Nanobody edits against a putative transcriptional regulator from Bacteroides thetaiotaomicron

The starting design is a 122-residue nanobody whose three CDR loops and framework all contact this regulator's largely helical surface.

Target: MKDSTLQKLIDDLQQAVHTFFCTIDTGYVYPDEISGINHDIYSQINKLYDRQEEVMTTDQEAALCLALLMGYSVSMYANPEDEEKRKSVLVHSHRVLNSLPSSSLKHQLQDQLLKME

Starting nanobody: QVQLQESGGGLVQAGGSLRLSCAASGNTSNIRYSGWYRQAPGKEREFVASILRSGATEYADSVKGRFTISRDNAKNTVYLQMNSLKPEDTAVYYCAVLKKETSSSGSFNNYWGQGTQVTVSS

Predicted structure:
Amino acid sequence: MKDSTLQKLIDDLQQAVHTFFCTIDTGYVYPDEISGINHDIYSQINKLYDRQEEVMTTDQEAALCLALLMGYSVSMYANPEDEEKRKSVLVHSHRVLNSLPSSSLKHQLQDQLLKME
Amino acid sequence: QVQLQESGGGLVQAGGSLRLSCAASGNTSNIRYSGWYRQAPGKEREFVASILRSGATEYADSVKGRFTISRDNAKNTVYLQMNSLKPEDTAVYYCAVLKKETSSSGSFNNYWGQGTQVTVSS
Repeated sequence: MKDSTLQKLIDDLQQAVHTFFCTIDTGYVYPDEISGINHDIYSQINKLYDRQEEVMTTDQEAALCLALLMGYSVSMYANPEDEEKRKSVLVHSHRVLNSLPSSSLKHQLQDQLLKME
Repeated sequence: QVQLQESGGGLVQAGGSLRLSCAASGNTSNIRYSGWYRQAPGKEREFVASILRSGATEYADSVKGRFTISRDNAKNTVYLQMNSLKPEDTAVYYCAVLKKETSSSGSFNNYWGQGTQVTVSS
């Protein structure tokens, strides 16, 4: 399958996290779907992480950081290298945040960072 | 913040049983998912069992019929009853929760315990 655009990967990860959140928030799912949904989020995190150098604008860079942080906040599949990746994205997010003008995206990234720290 | 403390690990012969406990303290409101994961040396951390706030449960195929997850809300404690243990169950077992944060509806955070060693001798 050909690669999706970077923007599609960003949007898909955010949607996957939202779907997972709605699933566990409503309290009703088939039990074997929860771990599968969560594993898919882990796969999407890695795919997006590996393409983070493809960002073209500061807004896209911020959206990428936000999506990755959202993913890491709910992912339950963690290996030793995943902690280093998560730390790297936290550092990256703070750097991007400093260069963003006031916007909804900046506030979302700030809020996500605050919740994780 | 949520702090998780696992206990109940140890050495047991194959065929034996252990009961793991995960006591949660701190701000334990809005925990929507509690689970057990395990990691053997040189392997990836893997899902074992989970329980939602609703009481719905999920198990990895490798442990179905042998392990049971349960929760005591009065004690803020989640348990993993492990029966018919096999050497393949040897691992560090981690407790984890997902807590819904009080801001916008789209935000959860995960919290992990330090792990407890389970060793099953043949």

Numbering runs sequentially along each chain, not by an antibody scheme. The nanobody's CDR3 covers a hydrophobic patch at target F20, F21, I24 and V74 and reaches target K115, while its N110 hydrogen-bonds to the backbone of target Y72, S73 and S75. CDR1 forms a salt bridge with target D25, CDR2 lies near target P31, and the framework rests against target M76 and N79.

All structures and binding effects here come from computer models, not measurements. Each variant edits the incumbent, the best nanobody so far, and is compared with it.

1. What consequence does S105Y/S107R/F108L/N109L have for predicted binding? It becomes stronger, and this variant becomes the incumbent. In CDR3, Y105 packs against target H107, Q108 and D111, where serine had no steady contact. R107 trades target K115 for a hydrogen bond to Q112, L108 adds target F20 to F21 and I24, and L109 replaces a hydrogen bond to target K115 with packing. Broader packing may explain the gain, though no edit is isolated.

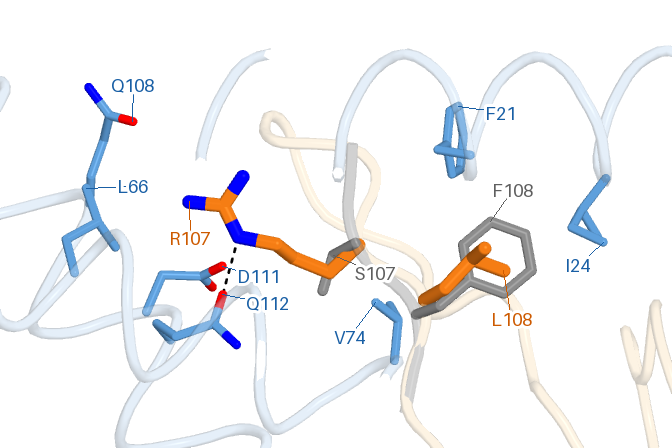
F108L and S107R near target F21, I24 and Q112, with old side chains gray, new ones orange and target residues blue. Each close-up shows one of several predicted models, with close polar atoms joined by dashes; the description keeps to bonds found in a majority of the models.

2. Does E58D/S104G cost any predicted binding? No, it gains binding, and both edits enter the incumbent. In CDR2, the shorter D58 keeps target P31 and D32 but releases S35. G104 only grazes the target, yet its neighbours gain backbone hydrogen bonds: S103 to target K115, and Y105 to target D111 and K115. Glycine's flexibility may let CDR3 settle closer.

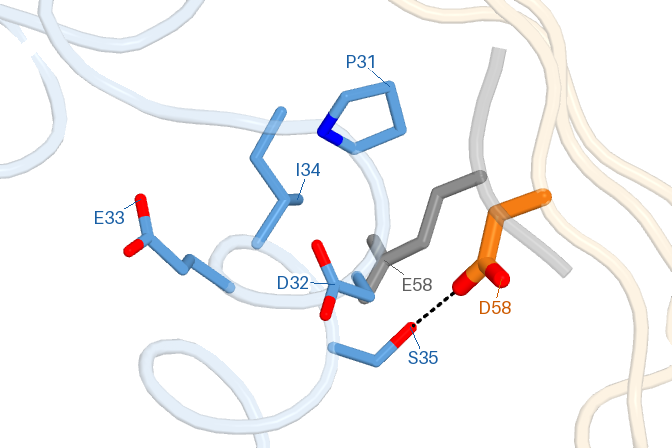
E58D beside target P31, D32 and S35.

3. What verdict would you give G104D/N110H? Strongly unfavourable; predicted binding falls far. D104 packs against target K115. H110 keeps a hydrogen bond to target S73 but loses those to Y72 and S75, suggesting that a ring cannot reproduce asparagine's fit to this stretch of backbone.

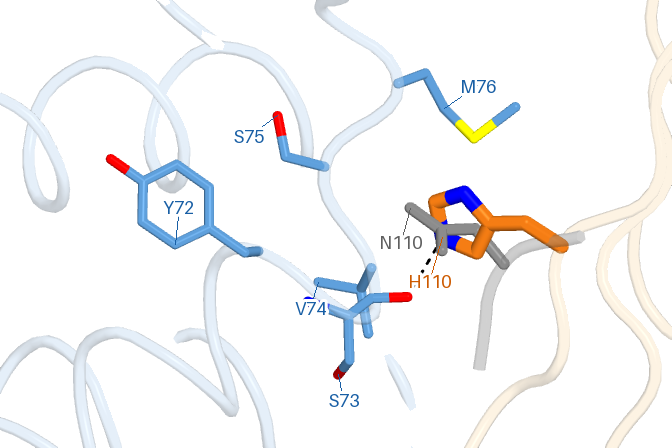
N110H beside target Y72, S73 and S75.

4. How is the computed favourability of binding affected by D58I/L98F/Y105G/N110H? It drops steeply. The model cannot place this variant reliably, so its contacts are unknown. The edits remove the Y105 ring, replace N110 and enlarge L98, which sat against target F20, V74 and M76; any could contribute.

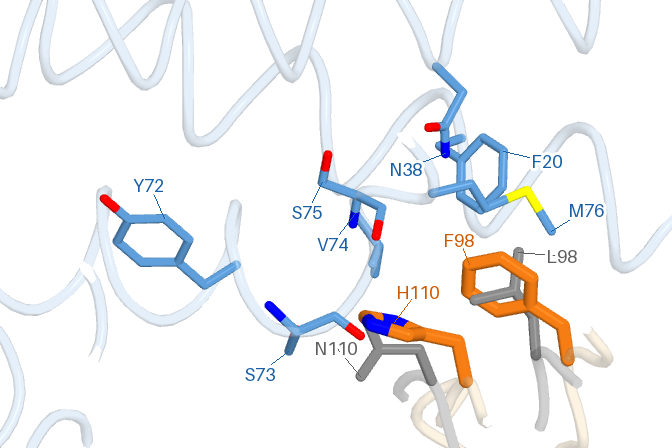
N110H and L98F near target F20, S73 and M76.

5. What does G104S/R107T do to predicted binding? It becomes much weaker. S104 hydrogen-bonds to target K115, but neighbouring S103 and Y105 each lose a backbone bond. T107 retains target K115 while giving up M70 and Q112, probably lacking arginine's reach.

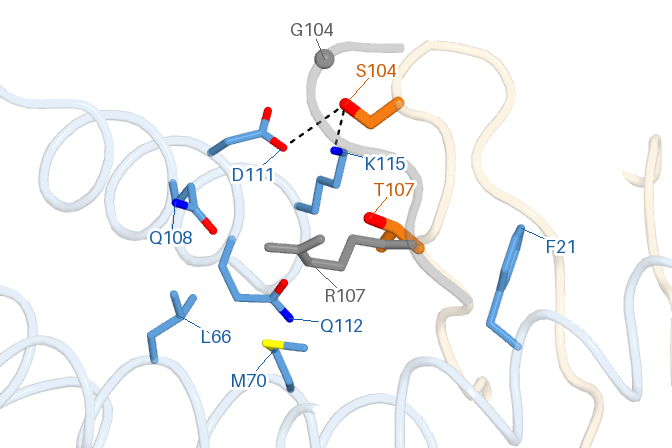
R107T and G104S near target M70, Q112 and K115.

6. Does T57H/D58Y/S103I/L108G cost anything in modelled binding? Yes, a great deal. H57 makes no lasting contact, Y58 shifts to target Y30 and P31, and I103 loses the backbone bond to target K115. G108 bonds to target S73 through its backbone but has no side chain to cover F20, F21 and I24, a likely penalty.

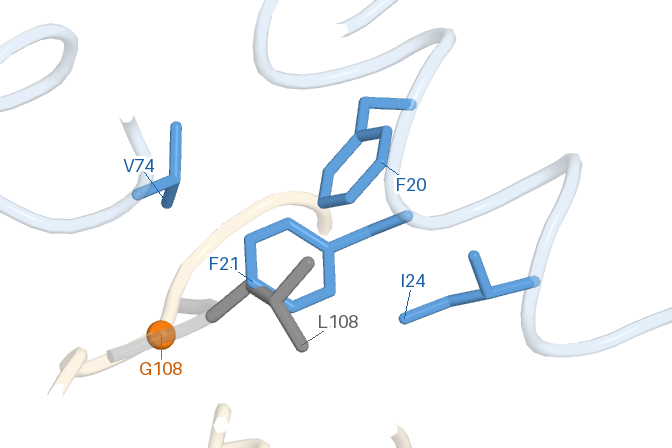
L108G beside target F20, F21 and I24.

7. What is your verdict on R53Y/G104Y? Unfavourable; predicted binding goes down. Neither arginine nor tyrosine at CDR2 position 53 engages the target steadily, and nor does Y104. Backbone bonds from S103 to target K115 and from Y105 to target D111 disappear, consistent with this loop preferring glycine.

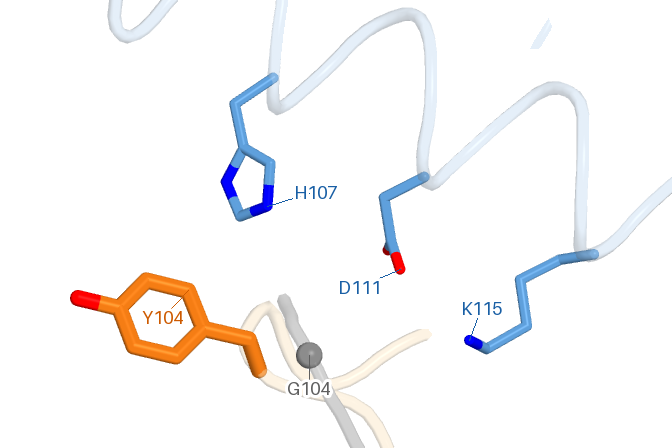
G104Y near target H107, D111 and K115.

8. How does R53F/Y105K affect the computed favourability of binding? It goes down. F53 stays out of the interface, and K105 loses tyrosine's hold on target H107, Q108, D111 and K115. R107 gains a salt bridge to target D111, but R32 loses its own to target D25. A flexible lysine seems a poor substitute for the broad ring.

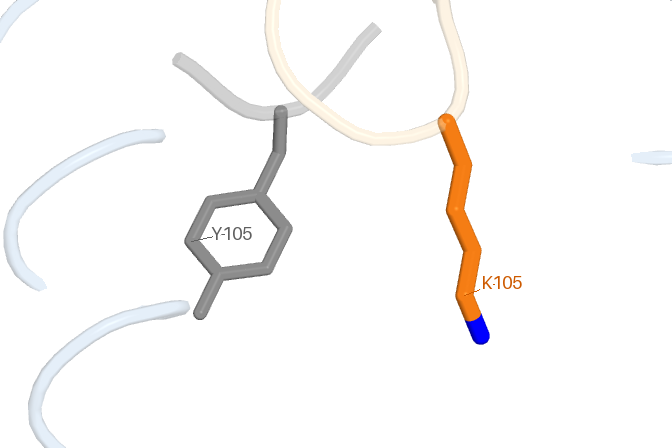
Y105K, with the old binder laid onto the new pose and no target residue close enough to draw.

9. What consequence does S103N/L108F have for predicted binding? It weakens sharply. N103 preserves the backbone bond to target K115. F108, the starting residue, covers target F21 and I24 and bonds to S73 but misses F20, while K100 stops packing on target F21. Branched leucine may fit better, though these modest changes hardly explain so large a drop.

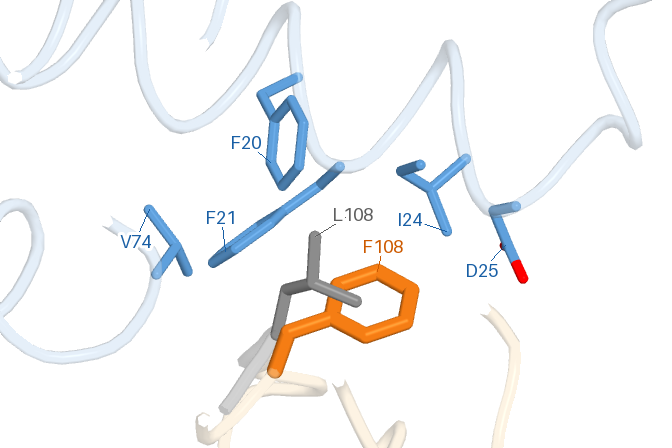
L108F beside target F20, F21 and I24.

10. Does Y33S/D58I/S103F/Y105F cost any predicted binding? Yes, much is lost. No dependable pose emerges to show why. S33 removes a CDR1 ring that lay against target I34 and M76, a plausible liability, and the accompanying edits prevent judging the conservative Y105F alone.

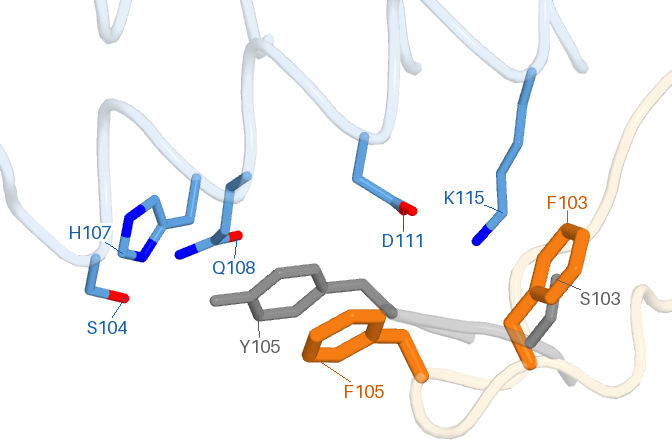
Y105F and S103F near target H107, D111 and K115, with the variant laid onto the earlier design's pose.

11. What verdict does L52W/E101Y earn? Very unfavourable; expected binding falls greatly. L52 had packed against target P31 and I34, and E101 against target K115. Tryptophan may crowd the first site and tyrosine removes a charge near the lysine, but the pose is too uncertain to tell.

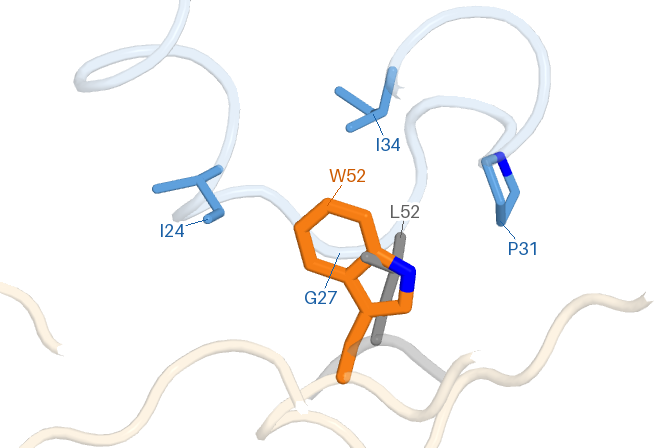
L52W near target I24, P31 and I34.

12. How is the computed favourability of binding affected by D58L/K100F? It falls a long way. The nanobody shifts: L58 moves from target P31 and D32 to F21 and I24, while F100 leaves target F21 for Y77, A78 and N79. Replacing two charges with hydrophobic groups apparently encourages a poorer arrangement.

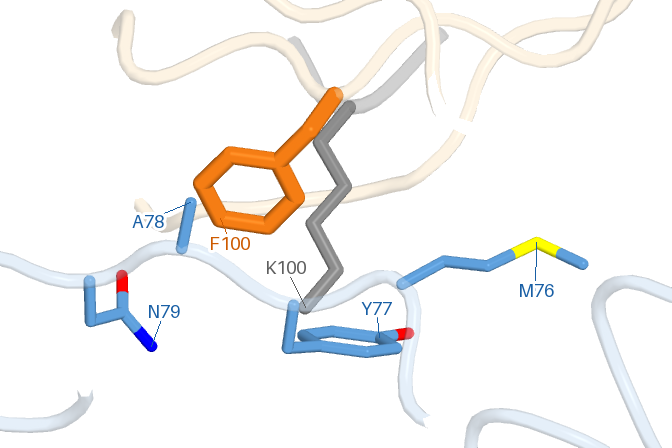
K100F near target Y77, A78 and N79, with the old binder laid onto the new pose.

13. What follows from G104S/L108N for predicted binding? It becomes far weaker. S104 has no steady contact, and the neighbouring backbone bonds to target D111 and K115 vanish. N108 retains target F21 but loses F20 and I24; a polar amide probably suits this oily patch poorly.

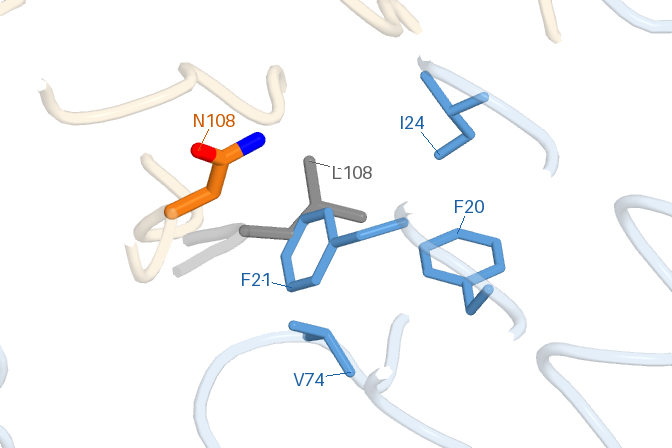
L108N beside target F20, F21 and I24.

14. Is there a cost to Y33W/N110T in modelled binding? Yes, a heavy one. The model finds no convincing placement. Threonine may be too short for asparagine's bonds to target Y72, S73 and S75, or tryptophan too bulky beside target I34 and M76.

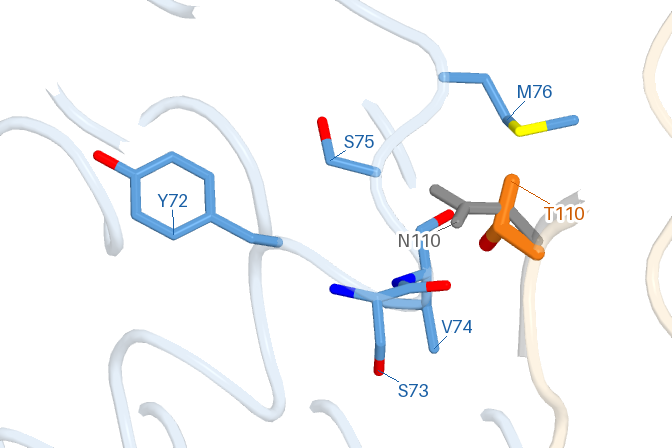
N110T near target Y72, S73 and S75, with the variant laid onto the earlier design's pose.

15. How would you judge Y33R/G104S/Y105N/L108H? Highly unfavourable; predicted binding plunges. With the pose unresolved, the cause remains open. The variant gives up the loop's glycine and puts more polar groups at three packing positions, including 108, which faced target F20, F21 and I24.

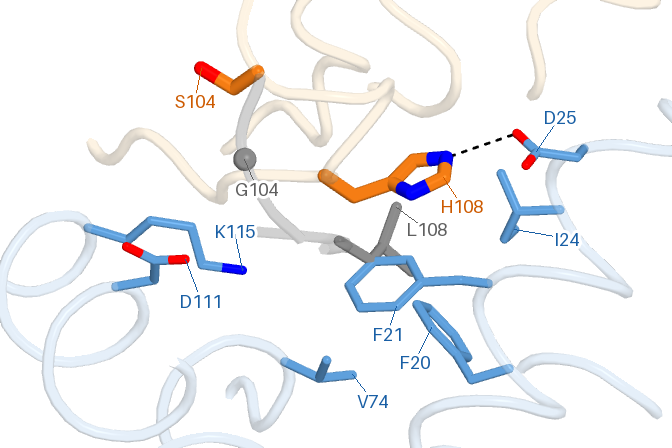
L108H and G104S near target F20, F21 and K115.

16. How does the computed favourability of binding respond to Y105D/L109I? It declines greatly. I109 packs against target K115 as leucine did, whereas D105 loses all of tyrosine's steady contacts. The missing ring is the likelier cause, perhaps compounded by repulsion from target D111.

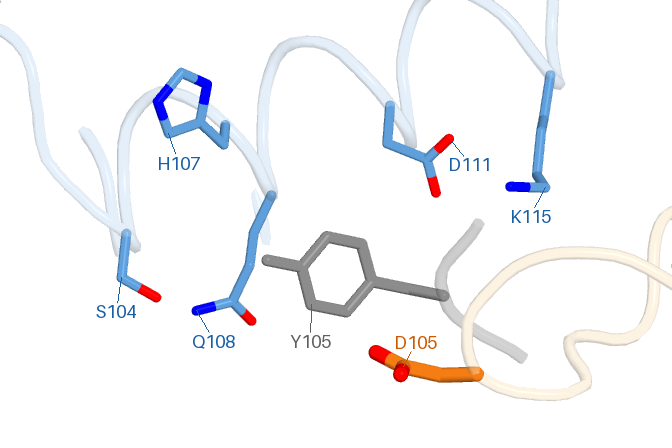
Y105D near target H107, Q108 and D111.

17. What consequence does R32N/Y105Q/R107H/L108M have for predicted binding? It becomes much weaker. N32 cannot keep the salt bridge to target D25, Q105 disengages, H107 loses target M70 and Q112, and M108 misses target F20. With four contacts diminished together, the blame cannot be divided.

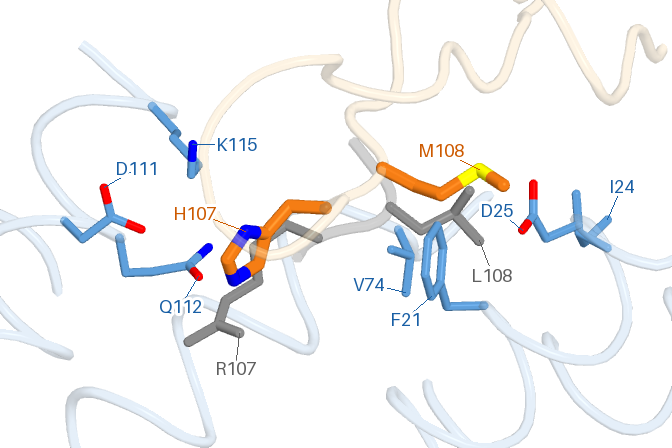
L108M and R107H near target F21, I24 and Q112.

18. Does T102L/G106P cost any predicted binding? No, it gains binding, and this variant becomes the incumbent. T102 had no steady contact and G106 only brushed target F21; both replacements now pack against that ring. Added hydrophobic cover, and perhaps proline's stiffening of CDR3, could account for the gain.

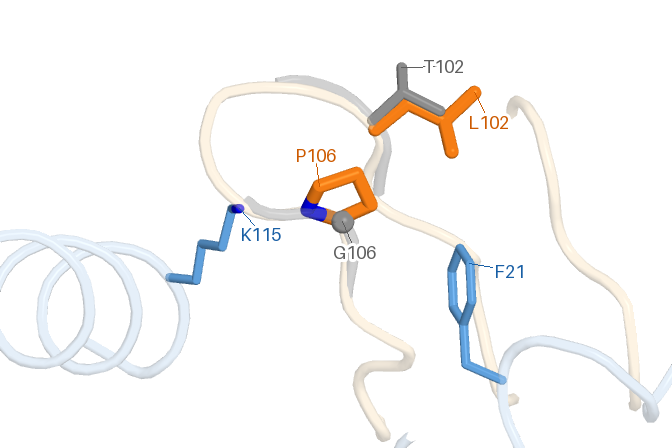
G106P and T102L near target F21 and K115.

The best design overall is variant 18, carrying E58D/T102L/S104G/S105Y/G106P/S107R/F108L/N109L. It is predicted to bind far better than the start, with a confidently modelled interface.

Final nanobody: QVQLQESGGGLVQAGGSLRLSCAASGNTSNIRYSGWYRQAPGKEREFVASILRSGATDYADSVKGRFTISRDNAKNTVYLQMNSLKPEDTAVYYCAVLKKELSGYPRLLNYWGQGTQVTVSS

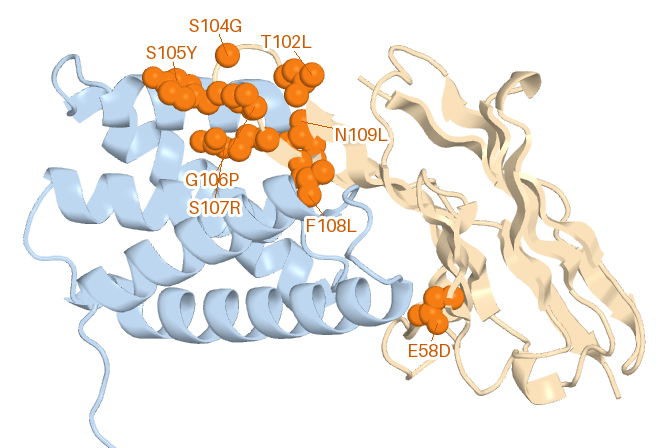
The final complex, with the target pale blue, the binder pale orange and side chains that differ from the start as orange spheres.

The predictions favor a binder that covers target F20, F21, I24 and V74 with nonpolar side chains, here L98, L102, P106 and L108. Along the target helix from H107 to K115, they favor the aromatic Y105, the long, hydrogen-bonding R107 and the hydrophobic L109, with G104 apparently allowing close backbone bonds. The binder's N110 supplies a compact amide for the backbone around target S73, R32 and K100 offer positive charge to target D25, and Y33, Y37 and W112 surround target M76 with rings. In CDR2, L52 and the short, acidic D58 rest on target P31.

The predictions argue against adding a side chain at binder position 104, removing the ring at 105, shortening R107, replacing L108, N110 or Y33, and making position 58 hydrophobic. Because every variant combines edits, these preferences are inferred from patterns rather than established one residue at a time.